# Antibody substitutions at a Calx-beta domain of ADGRV1

The binder covers a surface of loops and adjoining strands on a Calx-beta domain of human adhesion G-protein coupled receptor V1 (ADGRV1). This surface is rich in acidic side chains, with a few hydrophobic and basic ones among them.

Target sequence: VIIIEASDDPYGLFGFQITKLIVEEPEFNSVKVNLPIIRNSGTLGNVTVQWVATINGQLATGDLRVVSGNVTFAPGETIQTLLLEVLADDVPEIEEVIQVQLT

Starting antibody Fv: VH: QVQLVQSGAEVKKPGSSVKVSCKASGGNFRIFRISWVRQAPGQGLEWMGRIAVKRGRTNYAQKFQGRVTITADESTSTAYMELSSLRSEDTAVYYCASIAFTETTIGLGLAIWGQGTMVTVSS VL: DIQMTQSPSSLSASVGDRVTITCRASQGIDDYLAWYQQKPGKAPKLLIYDATSLQTGVPSRFSGSGSGTDFTFTISSLQPEDIATYYCQQYKKFPETFGGGTKVEIK

The predicted pose of the binder on its target:
């Protein structure tokens, strides 16, 4: 069982709509997971928020296809989606917690 | 440079088992996903199974379930494939292969291949 | 299991020809598809991953297209060193099945 825990940016300018997800699909090599992000203030201009995924303070390399990146909001956009690809490497009886942080 | 080096050729009798090793050098072995793929003479590629080293998760093709065991030893950076109850139809070249990765990305295509290990099963 | 139907099983073409190989999955596999080249006596070599992405160091004459169930591999201008057998492989769902292969020869 893989648990995704998502945390907002340190300045409160962006936030996740869903802060906890459970992923269980052992027959698939990779599972696509969408995390909606809202823009808490202002819709002028393009803005980019960065994200990183960690386990126990270290990059979640090997648990996701991509462990860091950017999400860009166009002018007027208040919602965007972070796509995570969660790899099938968990043992069914072990919980793994992936922390996804906006920075 | 990541490399996979396999153990040498083997000749086996029917009913016995074979265990092929696949030693990785370079890279972070814990992140590797090692697949085993075989190829009978004149035939195509056949996926047998894989191991995701970090947590030891294995997946096997149904055809080999119960006969194949894939393991990994982090201390020696070596994966193993053991095939039991051998038959003449198991005569093939056995490859180990791995995905490639960077610090921030991991591919799922098999980018890195061992040189192959010929296993011949004959009376 | 997801079956991968690859065609043709063999072909002959002249140097400089455009060569096209197809692969069809029995179920949707999104873009989780790779193409491999294998020369006699050698291990396979990854050419294309995620259906369309060129592996590092692979010449640009090789390309892949498609998604879902229908996939195409193309050599835009066949070279003598491209004589090989080519395989597709899906990795959406275990087992990560291969196509039957396509042997490419120069006539």
């Amino acid at each position: 069982v893989i648990i995704i825990e998502a945390s907002d940016d340190p300045y409160g300018l962006f936030g996740f709509q869903i802060t906890k997800l459970i992923v269980e699909e052992p027959e698939f090599n990779s599972v696509k997971v969408n995390l909606p992000i809202i823009r808490n203030s202002g819709t002028l201009g393009n803005v980019t928020v960065q994200w990183v995924a960690t386990i126990n303070g270290q990059l979640a390399t090997g648990d996701l296809r991509v462990v860091s990146g950017n999400v860009t909001f166009a002018p007027g956009e208040t919602i965007q989606t972070l796509l995570l690809e969660v790899l099938a490497d968990d043992v069914p009886e072990i919980e793994e917690v992936i922390q996804v942080q906006l920075t | 440079q990541v490399q996979l080096v396999q153990s040498g050729a083997e000749v086996k009798k029917p009913g016995s088992s074979v265990k092929v090793s696949c030693k990785a050098s370079g890279g972070n072995f814990r992140i590797f996903r090692i697949s085993w793929v075989r190829q009978a003479p004149g035939q195509g590629l056949e996926w047998m199974g894989r191991i995701a080293v970090k947590r030891g998760r294995t997946n096997y093709a149904q055809k080999f379930q119960g006969r194949v065991t894939i393991t990994a030893d982090e201390s020696t950076s070596t994966a193993y494939m053991e095939l039991s109850s051998l038959r003449s139809e198991d005569t093939a070249v056995y490859y180990c292969a791995s995905i490639a990765f960077t610090e921030t990305t991991i591919g799922l295509g098999l980018a890195i291949w061992g040189q192959g290990t010929m296993v011949t099963v004959s009376s | 299991d997801i079956q991968m139907t690859q065609s043709p099983s063999s072909l002959s073409a002249s140097v400089g020809d455009r060569v096209t190989i197809t692969c069809r999955a029995s179920q949707g596999i999104d873009d989780y598809l790779a193409w491999y080249q294998q020369k006699p006596g050698k291990a396979p070599k990854l050419l294309i991953y995620d259906a369309t992405s060129l592996q590092t160091g692979v010449p640009s004459r090789f390309s892949g297209s498609g998604s879902g169930t229908d996939f195409t591999f193309t050599i835009s201008s066949l070279q003598p060193e491209d004589i090989a057998t080519y395989y597709c492989q899906q990795y959406k769902k275990f087992p990560e099945t291969f196509g039957g292969g396509t042997k490419v020869e120069i006539k």

All structures and binding outcomes here are computed predictions, and none comes from an experiment. Binder residues are marked HC (heavy chain) or LC (light chain), and unmarked residues belong to the target. Numbering is sequential along each chain. Each step modifies the baseline, the best design so far.

## CDR-H2 and CDR-L3 at the acidic loops

Step 1 combines HC R57K/LC Y49F. HC R57, in CDR-H2, forms a salt bridge with D90 and hydrogen-bonds to its backbone, while the framework residue LC Y49 has no lasting target contact. Predicted binding is essentially unchanged, and the starting design remains the baseline. HC K57 gives up both links to D90 and rests against D89, and LC F49 stays out of the interface. The arginine's bonds to D90 therefore appear dispensable.

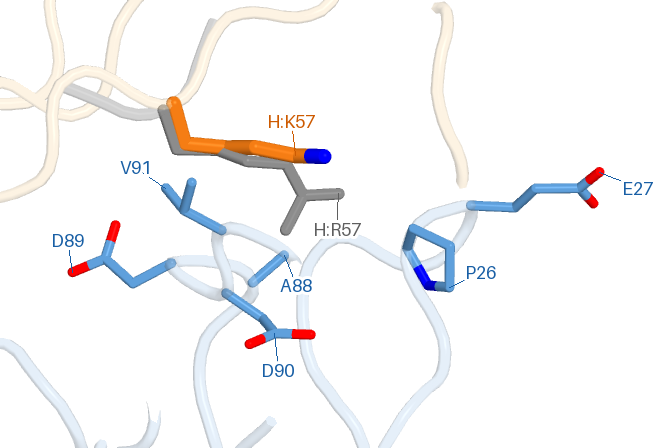
HC R57K near D89, D90 and V91, with the old side chain in gray, the new one in orange and target residues in blue. Throughout, dashed lines are the polar contacts of just the one model drawn; the discussion ignores those that don't recur across predictions.

Step 2 makes LC K93R/LC F94L in CDR-L3. LC K93 lies against E27 and F28 and pairs with the charge of E27. LC F94 contacts E27, F28, N29 and A88, and shares a backbone hydrogen bond with E27. The result is a large predicted loss, and the pair is dropped. No reliable bound structure emerges, so the new contacts are unknown. Charge and hydrophobicity are conserved, which suggests that shape matters at one or both positions.

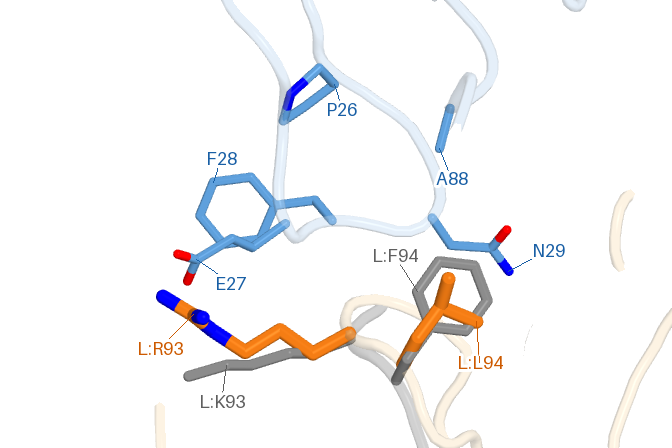
LC K93R/LC F94L beside E27, F28, N29 and A88.

Step 3 tests HC A52F/LC F94L, enlarging an alanine that only grazes D89 and again replacing the ring that lies along E27 to N29. This is predicted to impair binding and is not kept. HC F52 packs against D89 and D90, but LC L94 retains only a marginal contact with N29. Nearby, HC R50 gains a salt bridge with D89 and HC R55 loses one with D63. The lost aromatic packing is a plausible cause shared with step 2, although neither step isolates it.

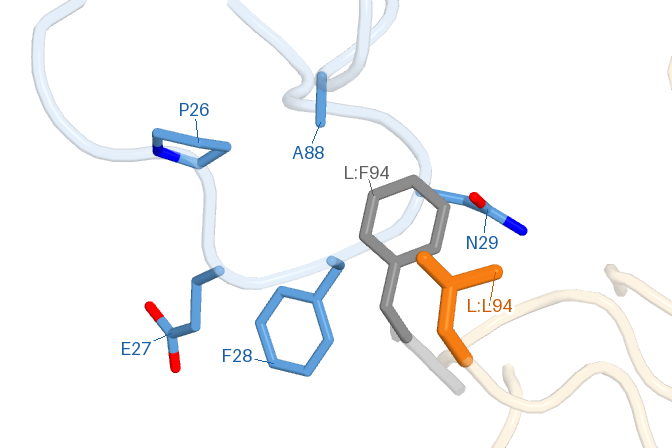
LC F94L with the target segment P26 to N29 and A88.

## Heavy-chain loops along the target backbone

Step 4 pairs HC R57K/HC T104V. HC R57 binds D90, and HC T104, in CDR-H3, packs against V67 and makes a backbone hydrogen bond with it. Predicted binding holds level, so the baseline stands. HC V104 keeps both contacts, as expected if they depend little on the threonine hydroxyl. HC K57 now touches D89 and forms a salt bridge with E25.

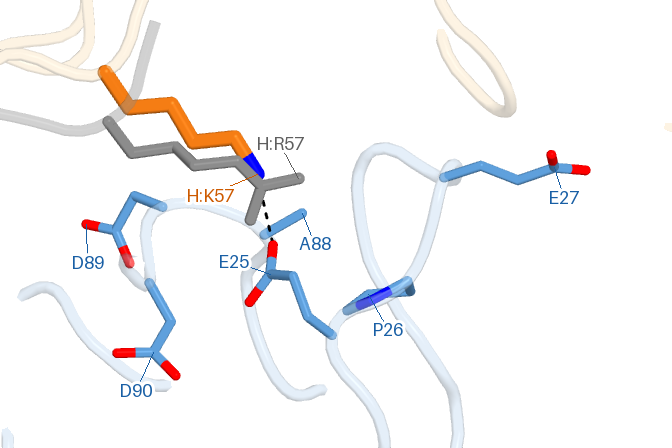
HC R57K among E25, E27, D89 and D90.

Step 5 introduces HC R33N/HC T104M. HC R33, in CDR-H1, forms a salt bridge with D89, lies against L87 and hydrogen-bonds to the G62 backbone, while HC T104 sits on V67. There is neither a predicted gain nor a loss, and the pair is not adopted. HC M104 preserves the V67 contacts, consistent with a backbone interaction that accepts different side chains. HC N33 has no persistent contact, and a new hydrogen bond from HC K54 to the T61 backbone may partly compensate.

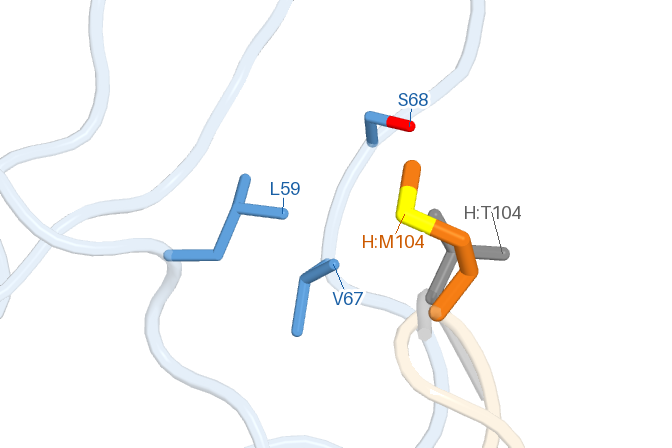
HC T104M next to L59, V67 and S68.

## Contacts around F28, N29 and S30

Step 6 makes HC L108Y/LC E96T. HC L108 packs among N29, R65 and L87, and LC E96 hydrogen-bonds to N29. A predicted loss follows, leaving the baseline in place. HC Y108 keeps R65 and L87 but trades N29 for packing and a hydrogen bond at S30, while LC T96 makes no steady contact. Both positions thus let go of N29, which may contribute, though the bulk of the tyrosine could also be responsible.

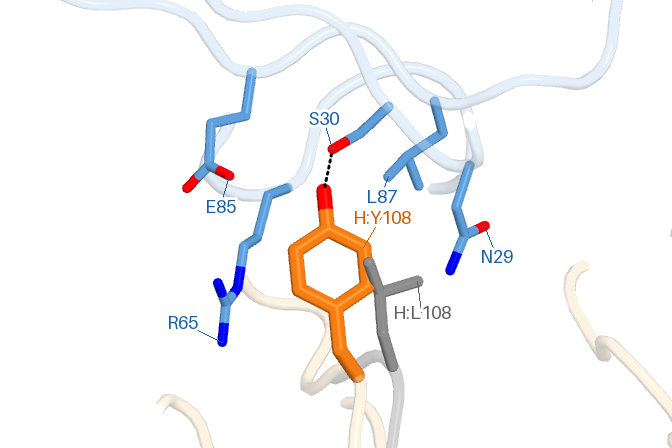
HC L108Y among N29, S30, R65 and L87.

Step 7 shortens two side chains with HC I31V/LC Y32G. HC I31 rests on T61 and G62. LC Y32 packs against S30 and K32 and hydrogen-bonds to S30 and E85. The pair is predicted to impair binding severely and is discarded. The modelled complex is too uncertain to show contacts. Removing the whole tyrosine side chain seems a likelier cause than trimming one carbon from isoleucine, but the two effects cannot be separated.

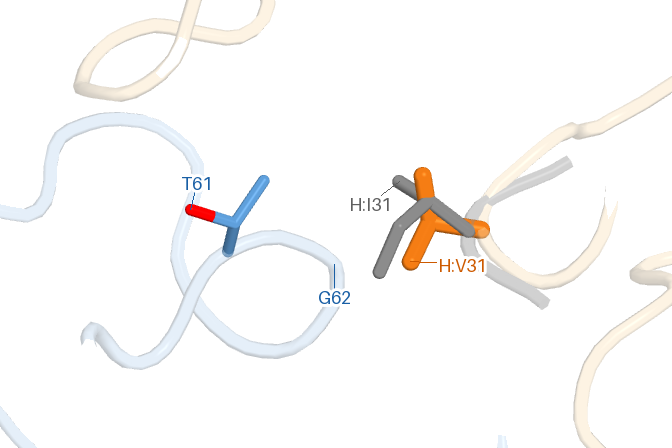
HC I31V beside T61 and G62.

Step 8 tests LC K92G/LC E96Y. LC K92 lies against F28 and pairs its backbone with that of N29, which also forms a hydrogen bond with LC E96. These substitutions are predicted to improve binding, and both enter the baseline. LC G92 keeps the backbone bond, whereas LC Y96 only brushes N29. HC R50 moves from the A88 backbone to D89, gaining a salt bridge, packing and a hydrogen bond, as HC R55 loses its own bridge to D89. Removing a glutamate near an acidic surface may favor this arrangement. However, step 6 also removed that charge and fared worse, so neither substitution can take sole credit.

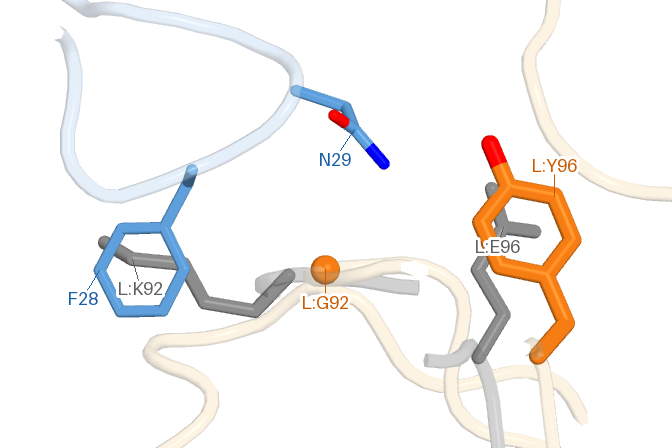
LC K92G/LC E96Y with F28 and N29.

Step 9 replaces two glycines in the new baseline through LC G28L/LC G92W. LC G28 is scarcely in contact with F28, and LC G92 holds the backbone bond to N29. Predicted binding stays about the same, and both glycines are retained. LC W92 keeps that bond and adds packing against F28, while LC L28 makes no stable contact. LC D30 and LC Y32 both lose F28, so the tryptophan may simply replace packing that was already there.

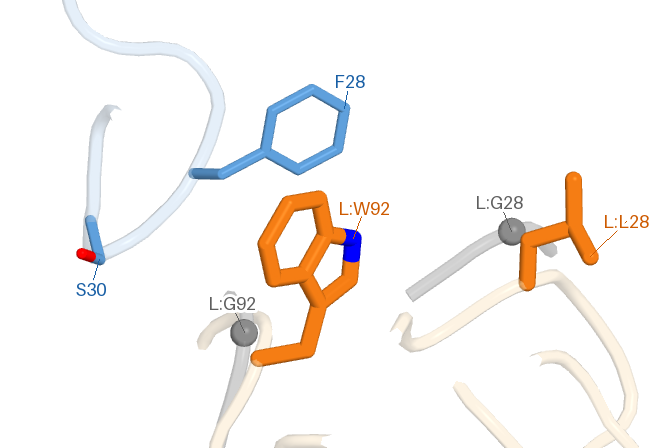
LC G28L/LC G92W near F28 and S30.

## Heavy-chain contacts around D89, D90 and V67

Step 10 combines HC R57K/HC G109Y. In this baseline HC R57 lies against D90 and hydrogen-bonds to the V91 backbone, and HC G109 has no regular target contact. The outcome is a predicted gain, and both substitutions are carried forward. HC K57 stays on D90, and HC Y109 just reaches R65. HC L108 gains packing against N29 and D89, while HC E103 and HC T104 lose their backbone hydrogen bonds to T61 and V67. Since HC R57K brought no gain in two earlier pairs, the tyrosine may act by repositioning CDR-H3, although the baseline also differs from those steps.

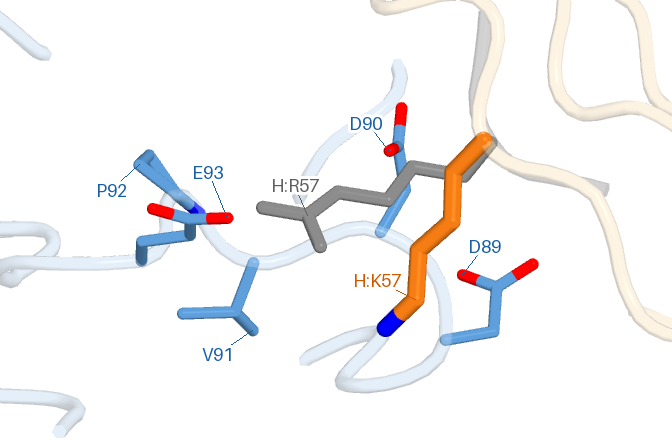
HC R57K alongside the target segment D89 to E93.

Step 11 makes HC R33F/LC D31E. HC R33 links to D89 and the G62 backbone, and LC D31 forms a salt bridge with K32. The predicted loss is large, and the baseline is kept. The binder cannot be placed with confidence. Asparagine was tolerated at HC 33 in step 5, so lost charge alone is an incomplete explanation. A rigid ring may fit this polar site poorly, or the longer glutamate may disturb the pairing with K32.

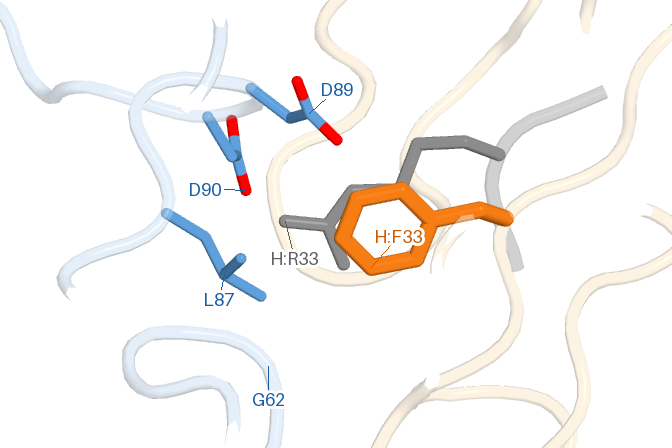
HC R33F among G62, L87, D89 and D90.

Step 12 introduces HC L108E/LC F94L. Both original residues pack against N29 and D89, and HC L108 also meets L87. Binding is predicted to be greatly impaired, so neither substitution is retained. No dependable structure is available to explain why. Glutamate would plausibly be unfavorable between hydrophobic L87 and acidic D89, and LC F94L has already accompanied two predicted losses.

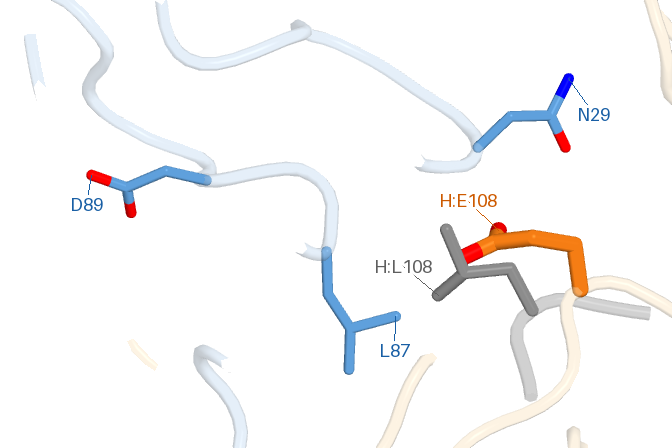
HC L108E with N29, L87 and D89.

Step 13 pairs HC T104M/LC G92L. HC T104 now only skims R65, V66 and V67, while LC G92 bonds to the N29 backbone. This gives a large predicted loss and is set aside. No trustworthy binding mode is found, and the earlier contacts do not explain the result: methionine was tolerated at HC 104 in step 5, as was tryptophan at LC 92 in step 9. Such tolerance may not transfer between baselines.

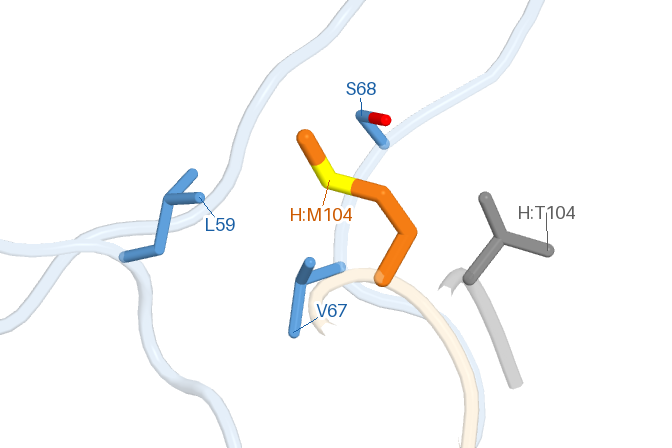
HC T104M near L59, V67 and S68.

## The light chain at F28 and R65

Step 14 tests LC Y91T/LC G92A. LC Y91 has only a glancing contact with N29, the backbone partner of LC G92. No clear change in binding is predicted, and the baseline stays. LC T91 remains at the edge of N29, and LC A92 keeps the backbone bond while adding contact with F28. HC E103 and HC T104 recover their backbone bonds, but HC L108 loses N29 and L87, so these shifts may cancel.

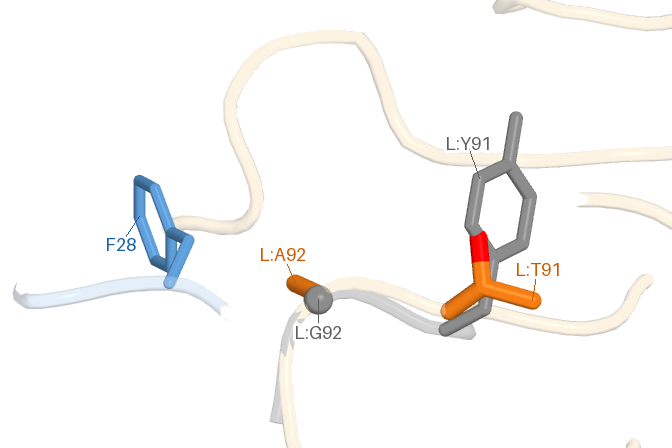
LC Y91T/LC G92A beside F28.

Step 15 makes LC D50K/LC G92Q. LC D50, in CDR-L2, forms a salt bridge with R65, and LC G92 again supplies the backbone bond to N29. The pair is predicted to impair binding and is not adopted. LC K50 finds a salt bridge with E85 but sits close to the positive charges of K32 and R65. LC Q92 keeps the N29 bond and touches F28, much as alanine and tryptophan did, which points to the charge reversal as the likelier cause.

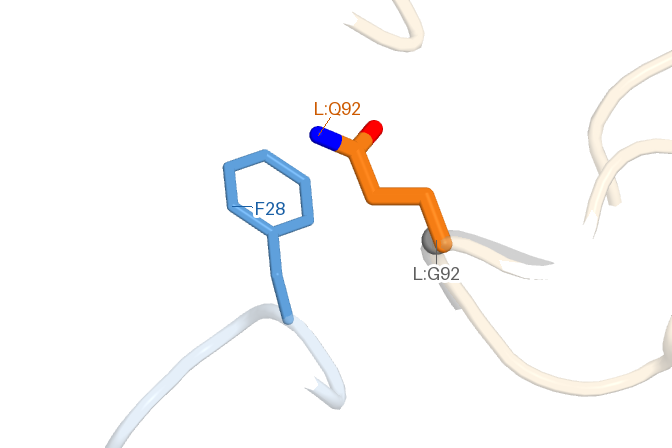
LC G92Q next to F28.

## The interface as a whole

The best design is the baseline set in step 10, carrying HC R57K/HC G109Y/LC K92G/LC E96Y. It shows a large predicted gain over the start, and its interface is modelled with moderate confidence.

Final sequence: VH: QVQLVQSGAEVKKPGSSVKVSCKASGGNFRIFRISWVRQAPGQGLEWMGRIAVKRGKTNYAQKFQGRVTITADESTSTAYMELSSLRSEDTAVYYCASIAFTETTIGLYLAIWGQGTMVTVSS VL: DIQMTQSPSSLSASVGDRVTITCRASQGIDDYLAWYQQKPGKAPKLLIYDATSLQTGVPSRFSGSGSGTDFTFTISSLQPEDIATYYCQQYGKFPYTFGGGTKVEIK

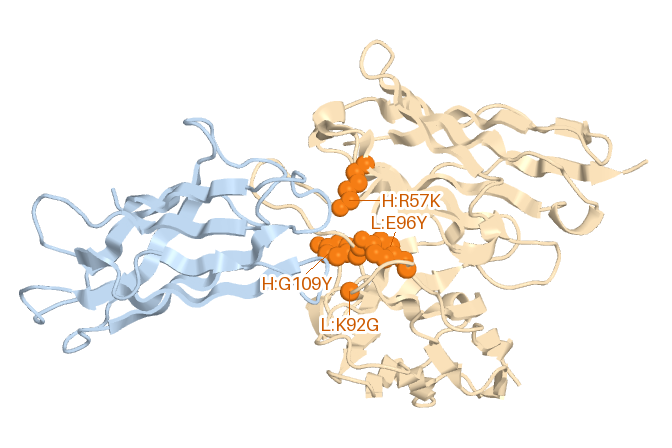
The final complex, with the target in pale blue, the binder in pale orange and side chains that differ from the start as orange spheres.

The predictions favor a binder that matches charge locally. Basic HC R33, HC R50, HC K54 and HC R55 face the acidic patch formed by D63, D89, D90 and the target's E96, and LC K93 pairs with E27. Acidic LC D30, LC D31 and LC D50 meet K32 and R65. The favored packing comes from hydrophobic HC I106 and HC L108 at L87, and from aromatic LC Y32 and LC F94 around F28 to S30. Backbone bonds join HC I106 to R65 and LC G92 to N29.

Both predicted gains include a tyrosine at the margin of the interface, at LC 96 or HC 109, where it may help arrange neighboring residues. HC 57 accepts arginine or lysine, whereas tolerance at HC 104 and LC 92 appears to depend on the side chain and its context. Because substitutions came in pairs, individual assignments remain tentative. Within that limit, the predictions disfavor removing the rings of LC Y32 or LC F94, placing glutamate or tyrosine at HC 108, combining HC R33F with LC D31E, and putting a positive charge at LC 50.